Designing an Antibody Fv Against a Bacillales Phosphatase

The binder covers a patch of a dual specificity protein phosphatase family protein from Bacillales, formed mainly by the end of one helix, the loop and helix that follow it, and the C-terminus. All structures and effects described here come from computational prediction, and real binding may differ.

Target sequence: MNIVEMIPHQLYIGGKIKNSDLEFIYNHITAIINLRTEPDLLPFNFNQIVMVWTPLTISSTPGVNWTIKMTKLISRLIDSKHIVFLHDTIGIQRLGFVITAFYMYRFNLTRDQALALIRQKKSNINPPENYMNLLLEFEATLQRS

Starting Fv: VH: QVQLVQSGAEVKKPGSSVKVSCKASGYTFGDKKTHWVRQAPGQGLEWIGYIVPKVGLTEYNQKFKDKATITADESTNTAYMELSSLRSEDTAVYYCARQKRRIDYWGQGTLVTVSS VL: DIQMTQSPSTLSASVGDRVTITCSASSSLSFIHWYQQKPGKAPKLLIYTTSKLQSGVPARFSGSGSGTEFTLTISSLQPDDFATYYCHQNLSLPLTFGQGTKVEVK

This is the structural model for those sequences.
Amino acid sequence: MNIVEMIPHQLYIGGKIKNSDLEFIYNHITAIINLRTEPDLLPFNFNQIVMVWTPLTISSTPGVNWTIKMTKLISRLIDSKHIVFLHDTIGIQRLGFVITAFYMYRFNLTRDQALALIRQKKSNINPPENYMNLLLEFEATLQRS
Amino acid sequence: QVQLVQSGAEVKKPGSSVKVSCKASGYTFGDKKTHWVRQAPGQGLEWIGYIVPKVGLTEYNQKFKDKATITADESTNTAYMELSSLRSEDTAVYYCARQKRRIDYWGQGTLVTVSS
Amino acid sequence: DIQMTQSPSTLSASVGDRVTITCSASSSLSFIHWYQQKPGKAPKLLIYTTSKLQSGVPARFSGSGSGTEFTLTISSLQPDDFATYYCHQNLSLPLTFGQGTKVEVK
């Protein structure tokens, strides 16, 4: 299955949405956060899903302020009782950055604690090196807040 | 507001075990760290470990890894710490404490006395 | 493990005195925290991230320092300030506290 459950009834992750994912998304997902550089295209009867498009690239990082805003957005959606699907293209690199940052923010964890927990559910999660460095900067920011 | 209420004092014999409870209210218990800290009579504070209930993460001070077991029940907003193989040196007040960004709210403490 | 060493262990002072407590860390720390504890009570957060006062803490309390050396200062000691004070680091596991400094009536 392309979709992995991270937090029951709250948070799911994966890669680019495939036709085989549509039944699950229709029945269980209420918000989608798309990290790809291309928009998601869903059938018209999915129009009740909150669609958030926040593209990332592998080659450049968005900075600590973007990371704070994204982790707060995911938290607000979950606190509003949304069931969130967070995805990039392959479900490894950009997704790996965002899900790690969210765990760090939500549960007050170090980067390495968050990665270890996440990899128990999706073992191939692997943020690129530039994003790994941003996560350390984010960690320092969270400690001071 | 934020409150942590601990179970009452315990008197135990050496070799037995004890389970101390810490009931949380006024915040989202599952998402926050709950710490356990002990204070032996006339002594300072020693960190035992913490739990993040939502994700089942525990961290222990290596000194206490074979002594203490920290658990939580989200349905009752309660953290637990079990101390095994009690010895007289385990006599102390045991505190639970919440961490959002920093440890900011403490339970009232639970005195555990170990004597023959 | 990062050891936190406070000085002095006990300090006798009178109301109105300026009180300074030091905390030495065995490794450099970006910041530390200070807790106040009165007999029979749980510790109470006093100062976080070296110099910021927790809500409800009087302005006579201040904190400073960097690297391995940190201080807590009470500018004019009040009767309510007779207590034991602990420095604390939460940057490295295991979390550690100083051994405490008891501030008592002279």
């Amino acid at each position: 299955m392309n979709i992995v459950e991270m937090i029951p009834h709250q948070l799911y992750i994966g890669g680019k949405i495939k036709n085989s994912d549509l039944e699950f998304i229709y029945n269980h997902i209420t918000a989608i956060i798309n990290l790809r550089t291309e928009p998601d295209l869903l059938p018209f009867n999915f129009n009740q899903i909150v669609m958030v498009w926040t593209p990332l690239t592998i080659s450049s990082t968005p900075g600590v302020n973007w990371t704070i805003k994204m982790t707060k957005l995911i938290s607000r959606l979950i606190d509003s009782k949304h069931i969130v699907f967070l995805h990039d293209t392959i479900g490894i690199q950009r997704l790996g950055f965002v899900i790690t940052a969210f765990y760090m923010y939500r549960f007050n964890l170090t980067r390495d604690q968050a990665l270890a927990l996440i990899r128990q559910k999706k073992s191939n999660i692997n943020p690129p090196e530039n994003y790994m460095n941003l996560l350390l900067e984010f960690e320092a920011t969270l400690q001071r807040s | 507001q934020v409150q942590l209420v601990q179970s009452g004092a315990e008197v135990k014999k050496p070799g037995s075990s004890v389970k101390v409870s810490c009931k949380a209210s006024g915040y989202t218990f599952g998402d926050k760290k709950t710490h356990w800290v002990r204070q032996a009579p006339g002594q300072g504070l020693e960190w035992i470990g913490y739990i993040v209930p939502k994700v089942g993460l525990t961290e222990y001070n290596q000194k206490f890894k074979d002594k203490a077991t920290i658990t939580a029940d989200e349905s009752t907003n309660t953290a637990y710490m079990e101390l095994s193989s009690l010895r007289s040196e385990d006599t102390a007040v045991y505190y639970c404490a919440r961490q959002k960004r920093r440890i900011d709210y403490w339970g009232q403490g639970t005195l555990v006395t170990v004597s023959s | 493990d990062i050891q936190m060493t406070q000085s002095p262990s006990t300090l006798s002072a009178s109301v109105g005195d300026r009180v300074t407590i030091t905390c030495s860390a065995s490794s450099s720390l970006s910041f530390i925290h200070w807790y106040q504890q009165k007999p029979g009570k749980a510790p109470k957060l006093l100062i976080y991230t070296t110099s910021k006062l927790q809500s409800g803490v009087p302005a006579r309390f201040s904190g400073s320092g960097s690297g391995t050396e940190f201080t807590l200062t009470i500018s004019s000691l009040q009767p309510d300030d007779f207590a034991t004070y602990y420095c604390h680091q939460n940057l490295s596991l295991p979390l550690t506290f100083g051994q405490g400094t008891k501030v008592e009536v002279k």

Binder residues carry H: for the heavy chain or L: for the light chain, and target residues have no prefix. Numbering runs sequentially along each chain and follows no antibody scheme. Each design is made from, and compared with, the best one so far, called the reference.

Design 1. Problem: H:Y50, in CDR-H2, hydrogen bonds to Q113. What does H:Y50->S do? Solution: Predicted affinity is far lower, and the binder cannot be placed reliably. Serine keeps a hydroxyl but probably holds it too far from Q113, while leaving empty the space the ring filled.

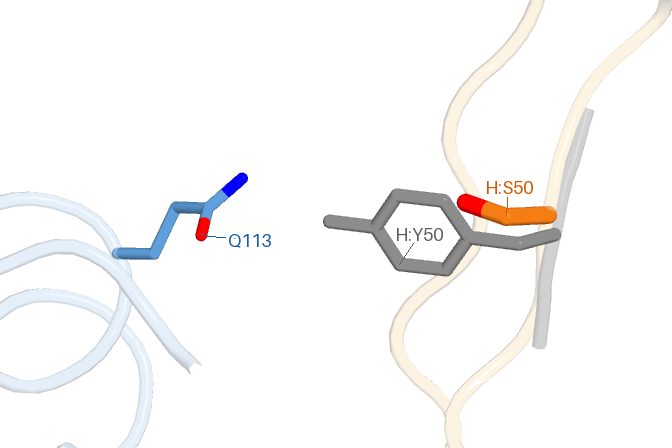
H:Y50->S near Q113, with the old side chain in gray, the new one in orange and the target in blue. The close-ups each come from a single predicted structure, whose polar contacts are dashed; the text goes by what most predictions agree on, which may be fewer bonds.

Design 2. Problem: H:D31, in CDR-H1, forms a salt bridge with R106 and lies against F107, while H:L57, in CDR-H2, touches L117. How does H:D31->S/H:L57->V fare? Solution: It brings a large predicted loss, with no dependable binding pose. A charge pair is removed and a hydrophobic side chain shortened together, so the blame cannot be assigned.

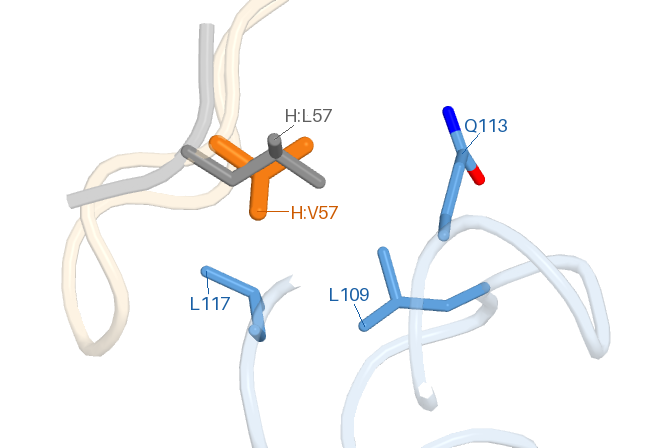
H:L57->V with L109, Q113 and L117.

Design 3. Problem: H:V55, in CDR-H2, nestles against F107 and L117. What follows from H:V55->E? Solution: Predicted affinity falls steeply. The binder adopts another pose, in which the glutamate has no lasting contact with the target. Burying a charge against two hydrophobic residues is probably too costly.

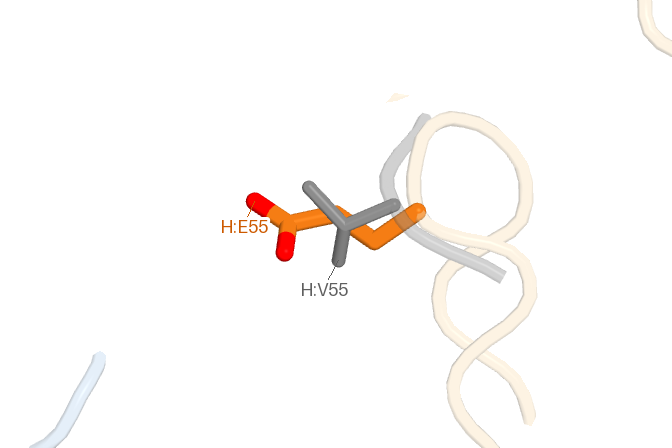
H:V55->E, with the old binder laid onto the new pose.

Design 4. Problem: H:L57 rests on L117. What is the effect of H:L57->S? Solution: The predicted loss is large, and the pose becomes uncertain. A small polar side chain presumably cannot cover L117 as leucine does. Shortening this residue may also have contributed in design 2.

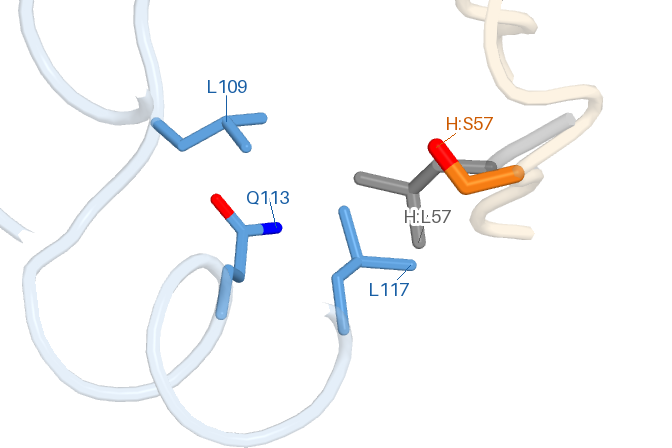
H:L57->S laid onto the earlier pose, with L109, Q113 and L117.

Design 5. Problem: Returning to H:V55 and its neighbours F107 and L117, what does H:V55->Y do? Solution: Predicted affinity is much lower, and no trustworthy pose emerges. Tyrosine offers plenty of nonpolar surface, but its ring is likely too bulky for the space valine occupies.

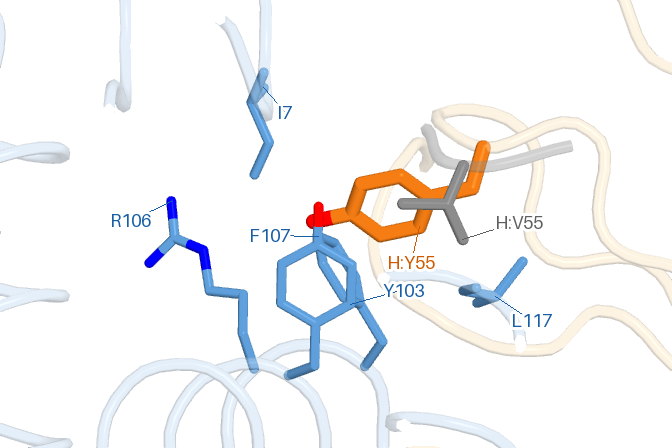
H:V55->Y laid onto the earlier pose, with I7, Y103, R106, F107 and L117.

Design 6. Problem: H:E59, in CDR-H2, hydrogen bonds to Q113. How does H:E59->D compare? Solution: The result is a predicted loss. Aspartate still bonds to Q113, but H:K33 no longer packs against N108. Keeping the bond with a shorter side chain may shift the binder enough to loosen that contact.

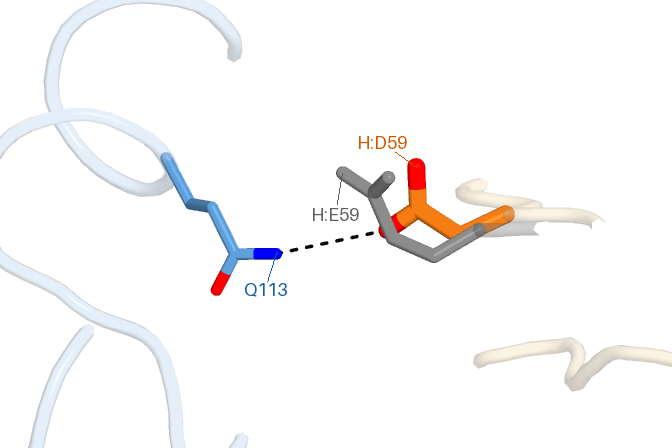
H:E59->D beside Q113.

Design 7. Problem: What happens when H:V55->S replaces the valine touching F107 and L117? Solution: Predicted affinity is lower. The pose changes, and serine makes no persistent target contact. With charged, bulky and small polar replacements all losing, this spot appears to need a compact hydrophobic residue.

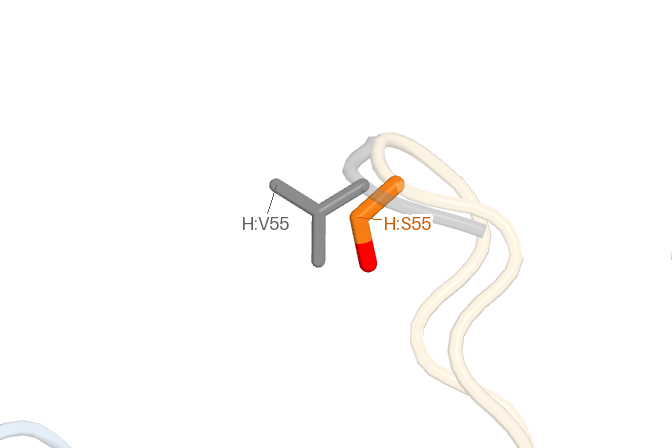
H:V55->S, with the old binder superposed on the new pose.

Design 8. Problem: H:R102, in CDR-H3, hydrogen bonds to the backbone of S145. What comes of H:R102->D? Solution: There is a predicted loss. The binder settles differently, with the aspartate touching and hydrogen bonding to Y26, outside the original patch. A short acid probably cannot replace arginine as a donor, and may be repelled by the target's terminal carboxylate.

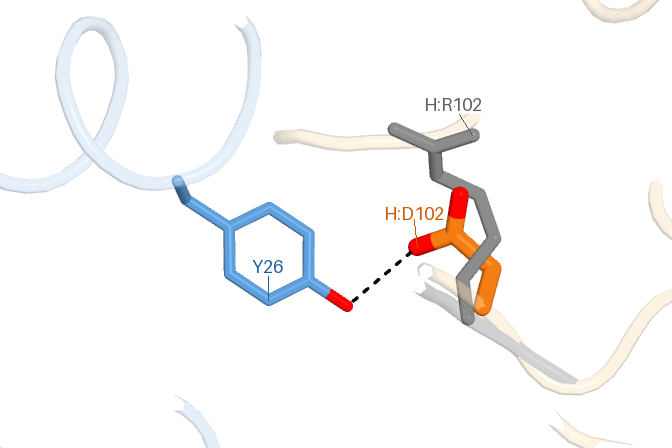
H:R102->D with Y26, the old binder laid onto the new pose.

Design 9. Problem: H:E59 is a hydrogen-bond partner of Q113. What does H:E59->W do? Solution: Predicted affinity drops sharply, leaving the binder's placement in doubt. The large indole cannot accept a hydrogen bond as the carboxylate does, and it may crowd the site.

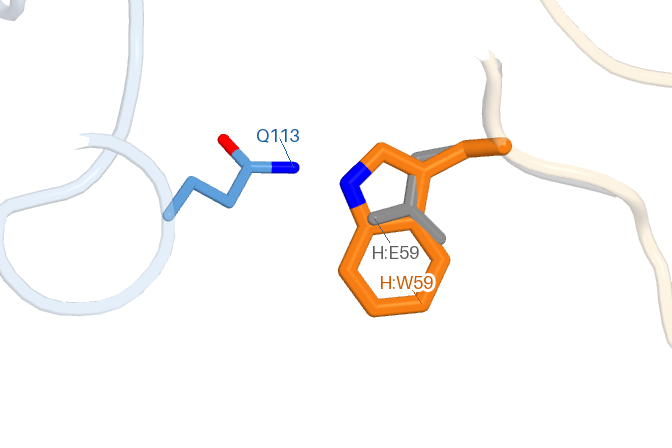
H:E59->W laid onto the earlier pose, beside Q113.

Design 10. Problem: H:K54, in CDR-H2, leans on F107. What is the result of H:K54->R? Solution: Predicted affinity is higher, and this design becomes the reference. Arginine retains the F107 contact and also reaches I7, on a target strand. Its greater length and flat guanidinium group probably cover more surface without changing the charge.

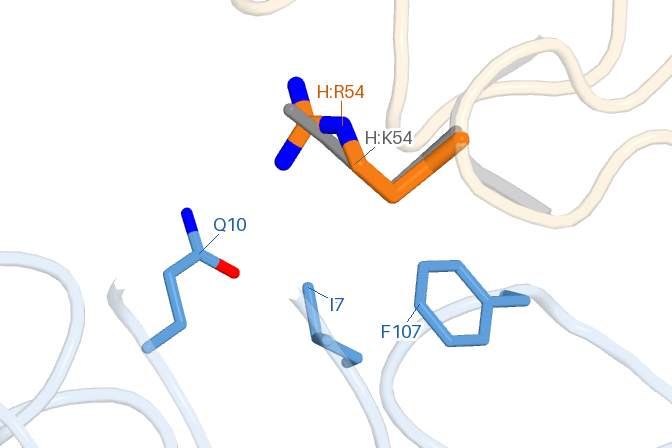
H:K54->R with I7, Q10 and F107.

Design 11. Problem: L:I32, in CDR-L1, has no regular contact with the target. How does L:I32->V fare? Solution: It gives a predicted gain and joins H:R54 in the reference. Valine makes no steady contact either, so the interface does not explain the result. A subtle change in the loop's support is one possibility.

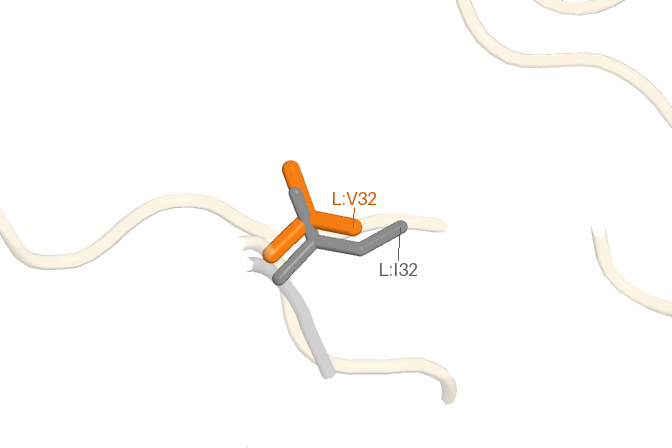
L:I32->V, with no target residue close enough to be drawn.

Design 12. Problem: H:V52, in CDR-H2, packs against F107. What follows from H:V52->I? Solution: Predicted affinity is far lower, so the reference stands. Isoleucine touches both F107 and L109, and the backbone of H:R101 gains a hydrogen bond to N108. These added contacts do not account for the loss, which shows that more contact need not mean a better fit.

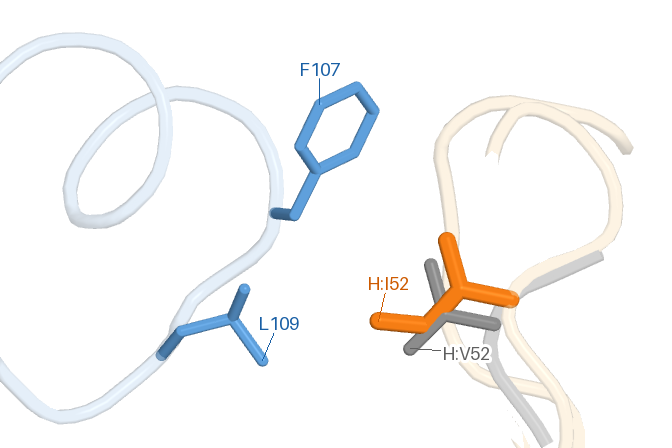
H:V52->I with F107 and L109.

Design 13. Problem: In the reference, H:V52 touches F107, and L:F31, in CDR-L1, lies against Q143 and R144. What does H:V52->I/L:F31->Q do? Solution: The pair yields a predicted gain, and both mutations enter the reference. H:I52 touches only F107, while L:Q31 packs against Q143 and hydrogen bonds to its backbone. L:K52 now bonds to the R144 backbone, and the H:R101 backbone to N108. Meanwhile H:L57 leaves L117, and H:R101 stops packing on S145. Only L:F31->Q separates this design from design 12, so glutamine makes the difference when H:I52 is present, perhaps by seating the light chain better on the polar helix end. Its effect alone is untested.

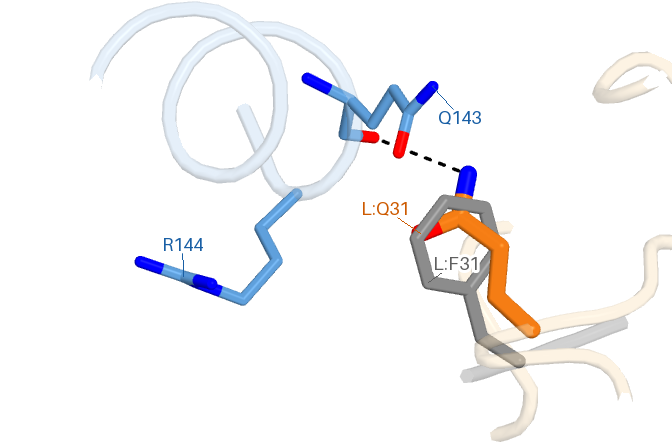
L:F31->Q with Q143 and R144.

Design 14. Problem: H:R101, in CDR-H3, now packs against N108 and hydrogen bonds to it through both backbone and side chain. How does H:R101->Y compare? Solution: Predicted affinity is about the same, and the reference keeps arginine. Tyrosine preserves the backbone bond and trades the other N108 contacts for packing on S145. The exchange seems roughly even, suggesting that positive charge is not essential here.

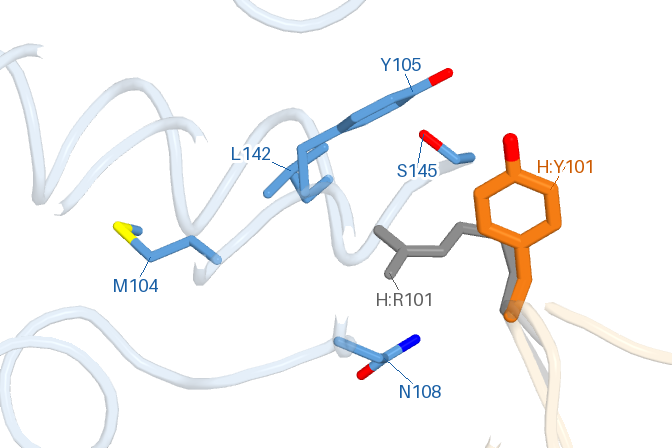
H:R101->Y with M104, Y105, N108, L142 and S145.

Design 15. Problem: H:R101 engages N108, and L:Q31 touches Q143 and bonds to its backbone. What is the effect of H:R101->E/L:Q31->F? Solution: Predicted affinity is lower. Glutamate touches S145 but loses the bonds to N108, although H:Q99 gains one. Phenylalanine lies against Q143 and R144 without the backbone bond. L:T49 loses contact with R144, H:R54 comes close to the like-charged R106, and H:I52 touches L109 again. Either mutation could be responsible, though the pairing of H:I52 with L:F31 echoes design 12.

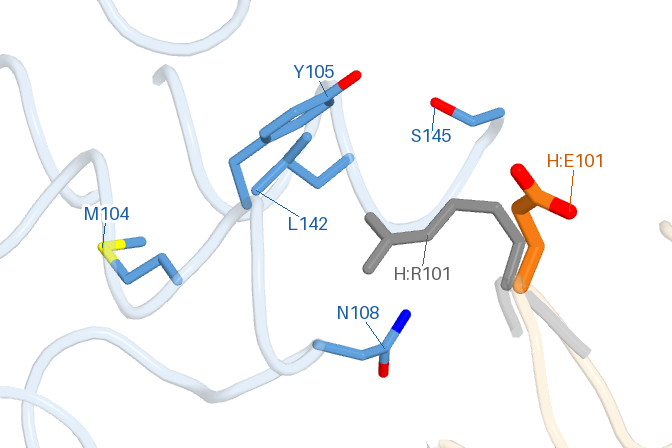
H:R101->E with M104, Y105, N108, L142 and S145.

The best overall is design 13, carrying H:V52->I/H:K54->R/L:F31->Q/L:I32->V. Its modelled interface is confident, and its predicted affinity is far higher than that of the starting Fv.

Final sequence: VH: QVQLVQSGAEVKKPGSSVKVSCKASGYTFGDKKTHWVRQAPGQGLEWIGYIIPRVGLTEYNQKFKDKATITADESTNTAYMELSSLRSEDTAVYYCARQKRRIDYWGQGTLVTVSS VL: DIQMTQSPSTLSASVGDRVTITCSASSSLSQVHWYQQKPGKAPKLLIYTTSKLQSGVPARFSGSGSGTEFTLTISSLQPDDFATYYCHQNLSLPLTFGQGTKVEVK

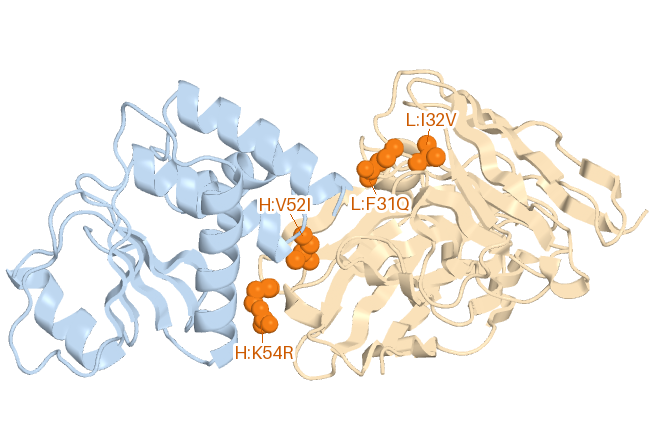
The final complex, with the target in pale blue, the binder in pale orange and the mutated side chains as orange spheres.

The predictions favor a binder that covers F107 and L117 with well-fitted nonpolar groups and surrounds them with polar contacts. That means a compact valine at H:55, an arginine at H:54 that extends to I7, and isoleucine at H:52 only alongside glutamine at L:31. Around this core, H:D31 pairs with R106, the long hydroxyl-bearing H:Y50 reaches Q113, and H:K33, H:K100 and H:R101 hold N108, with tyrosine an acceptable substitute at H:101. At the C-terminus, the predictions favor hydrogen-bond donors at L:31, L:52 and H:102 for the backbone of Q143, R144 and S145, with L:T49 and L:L91 packing alongside. Valine is preferred to isoleucine at L:32.

The changes to avoid are charge, bulk or a small polar group at H:55, serine at H:50, and an acid at H:102. Shortening H:L57 or replacing H:E59 also brings predicted losses in the starting Fv, although neither is among the final design's steady contacts.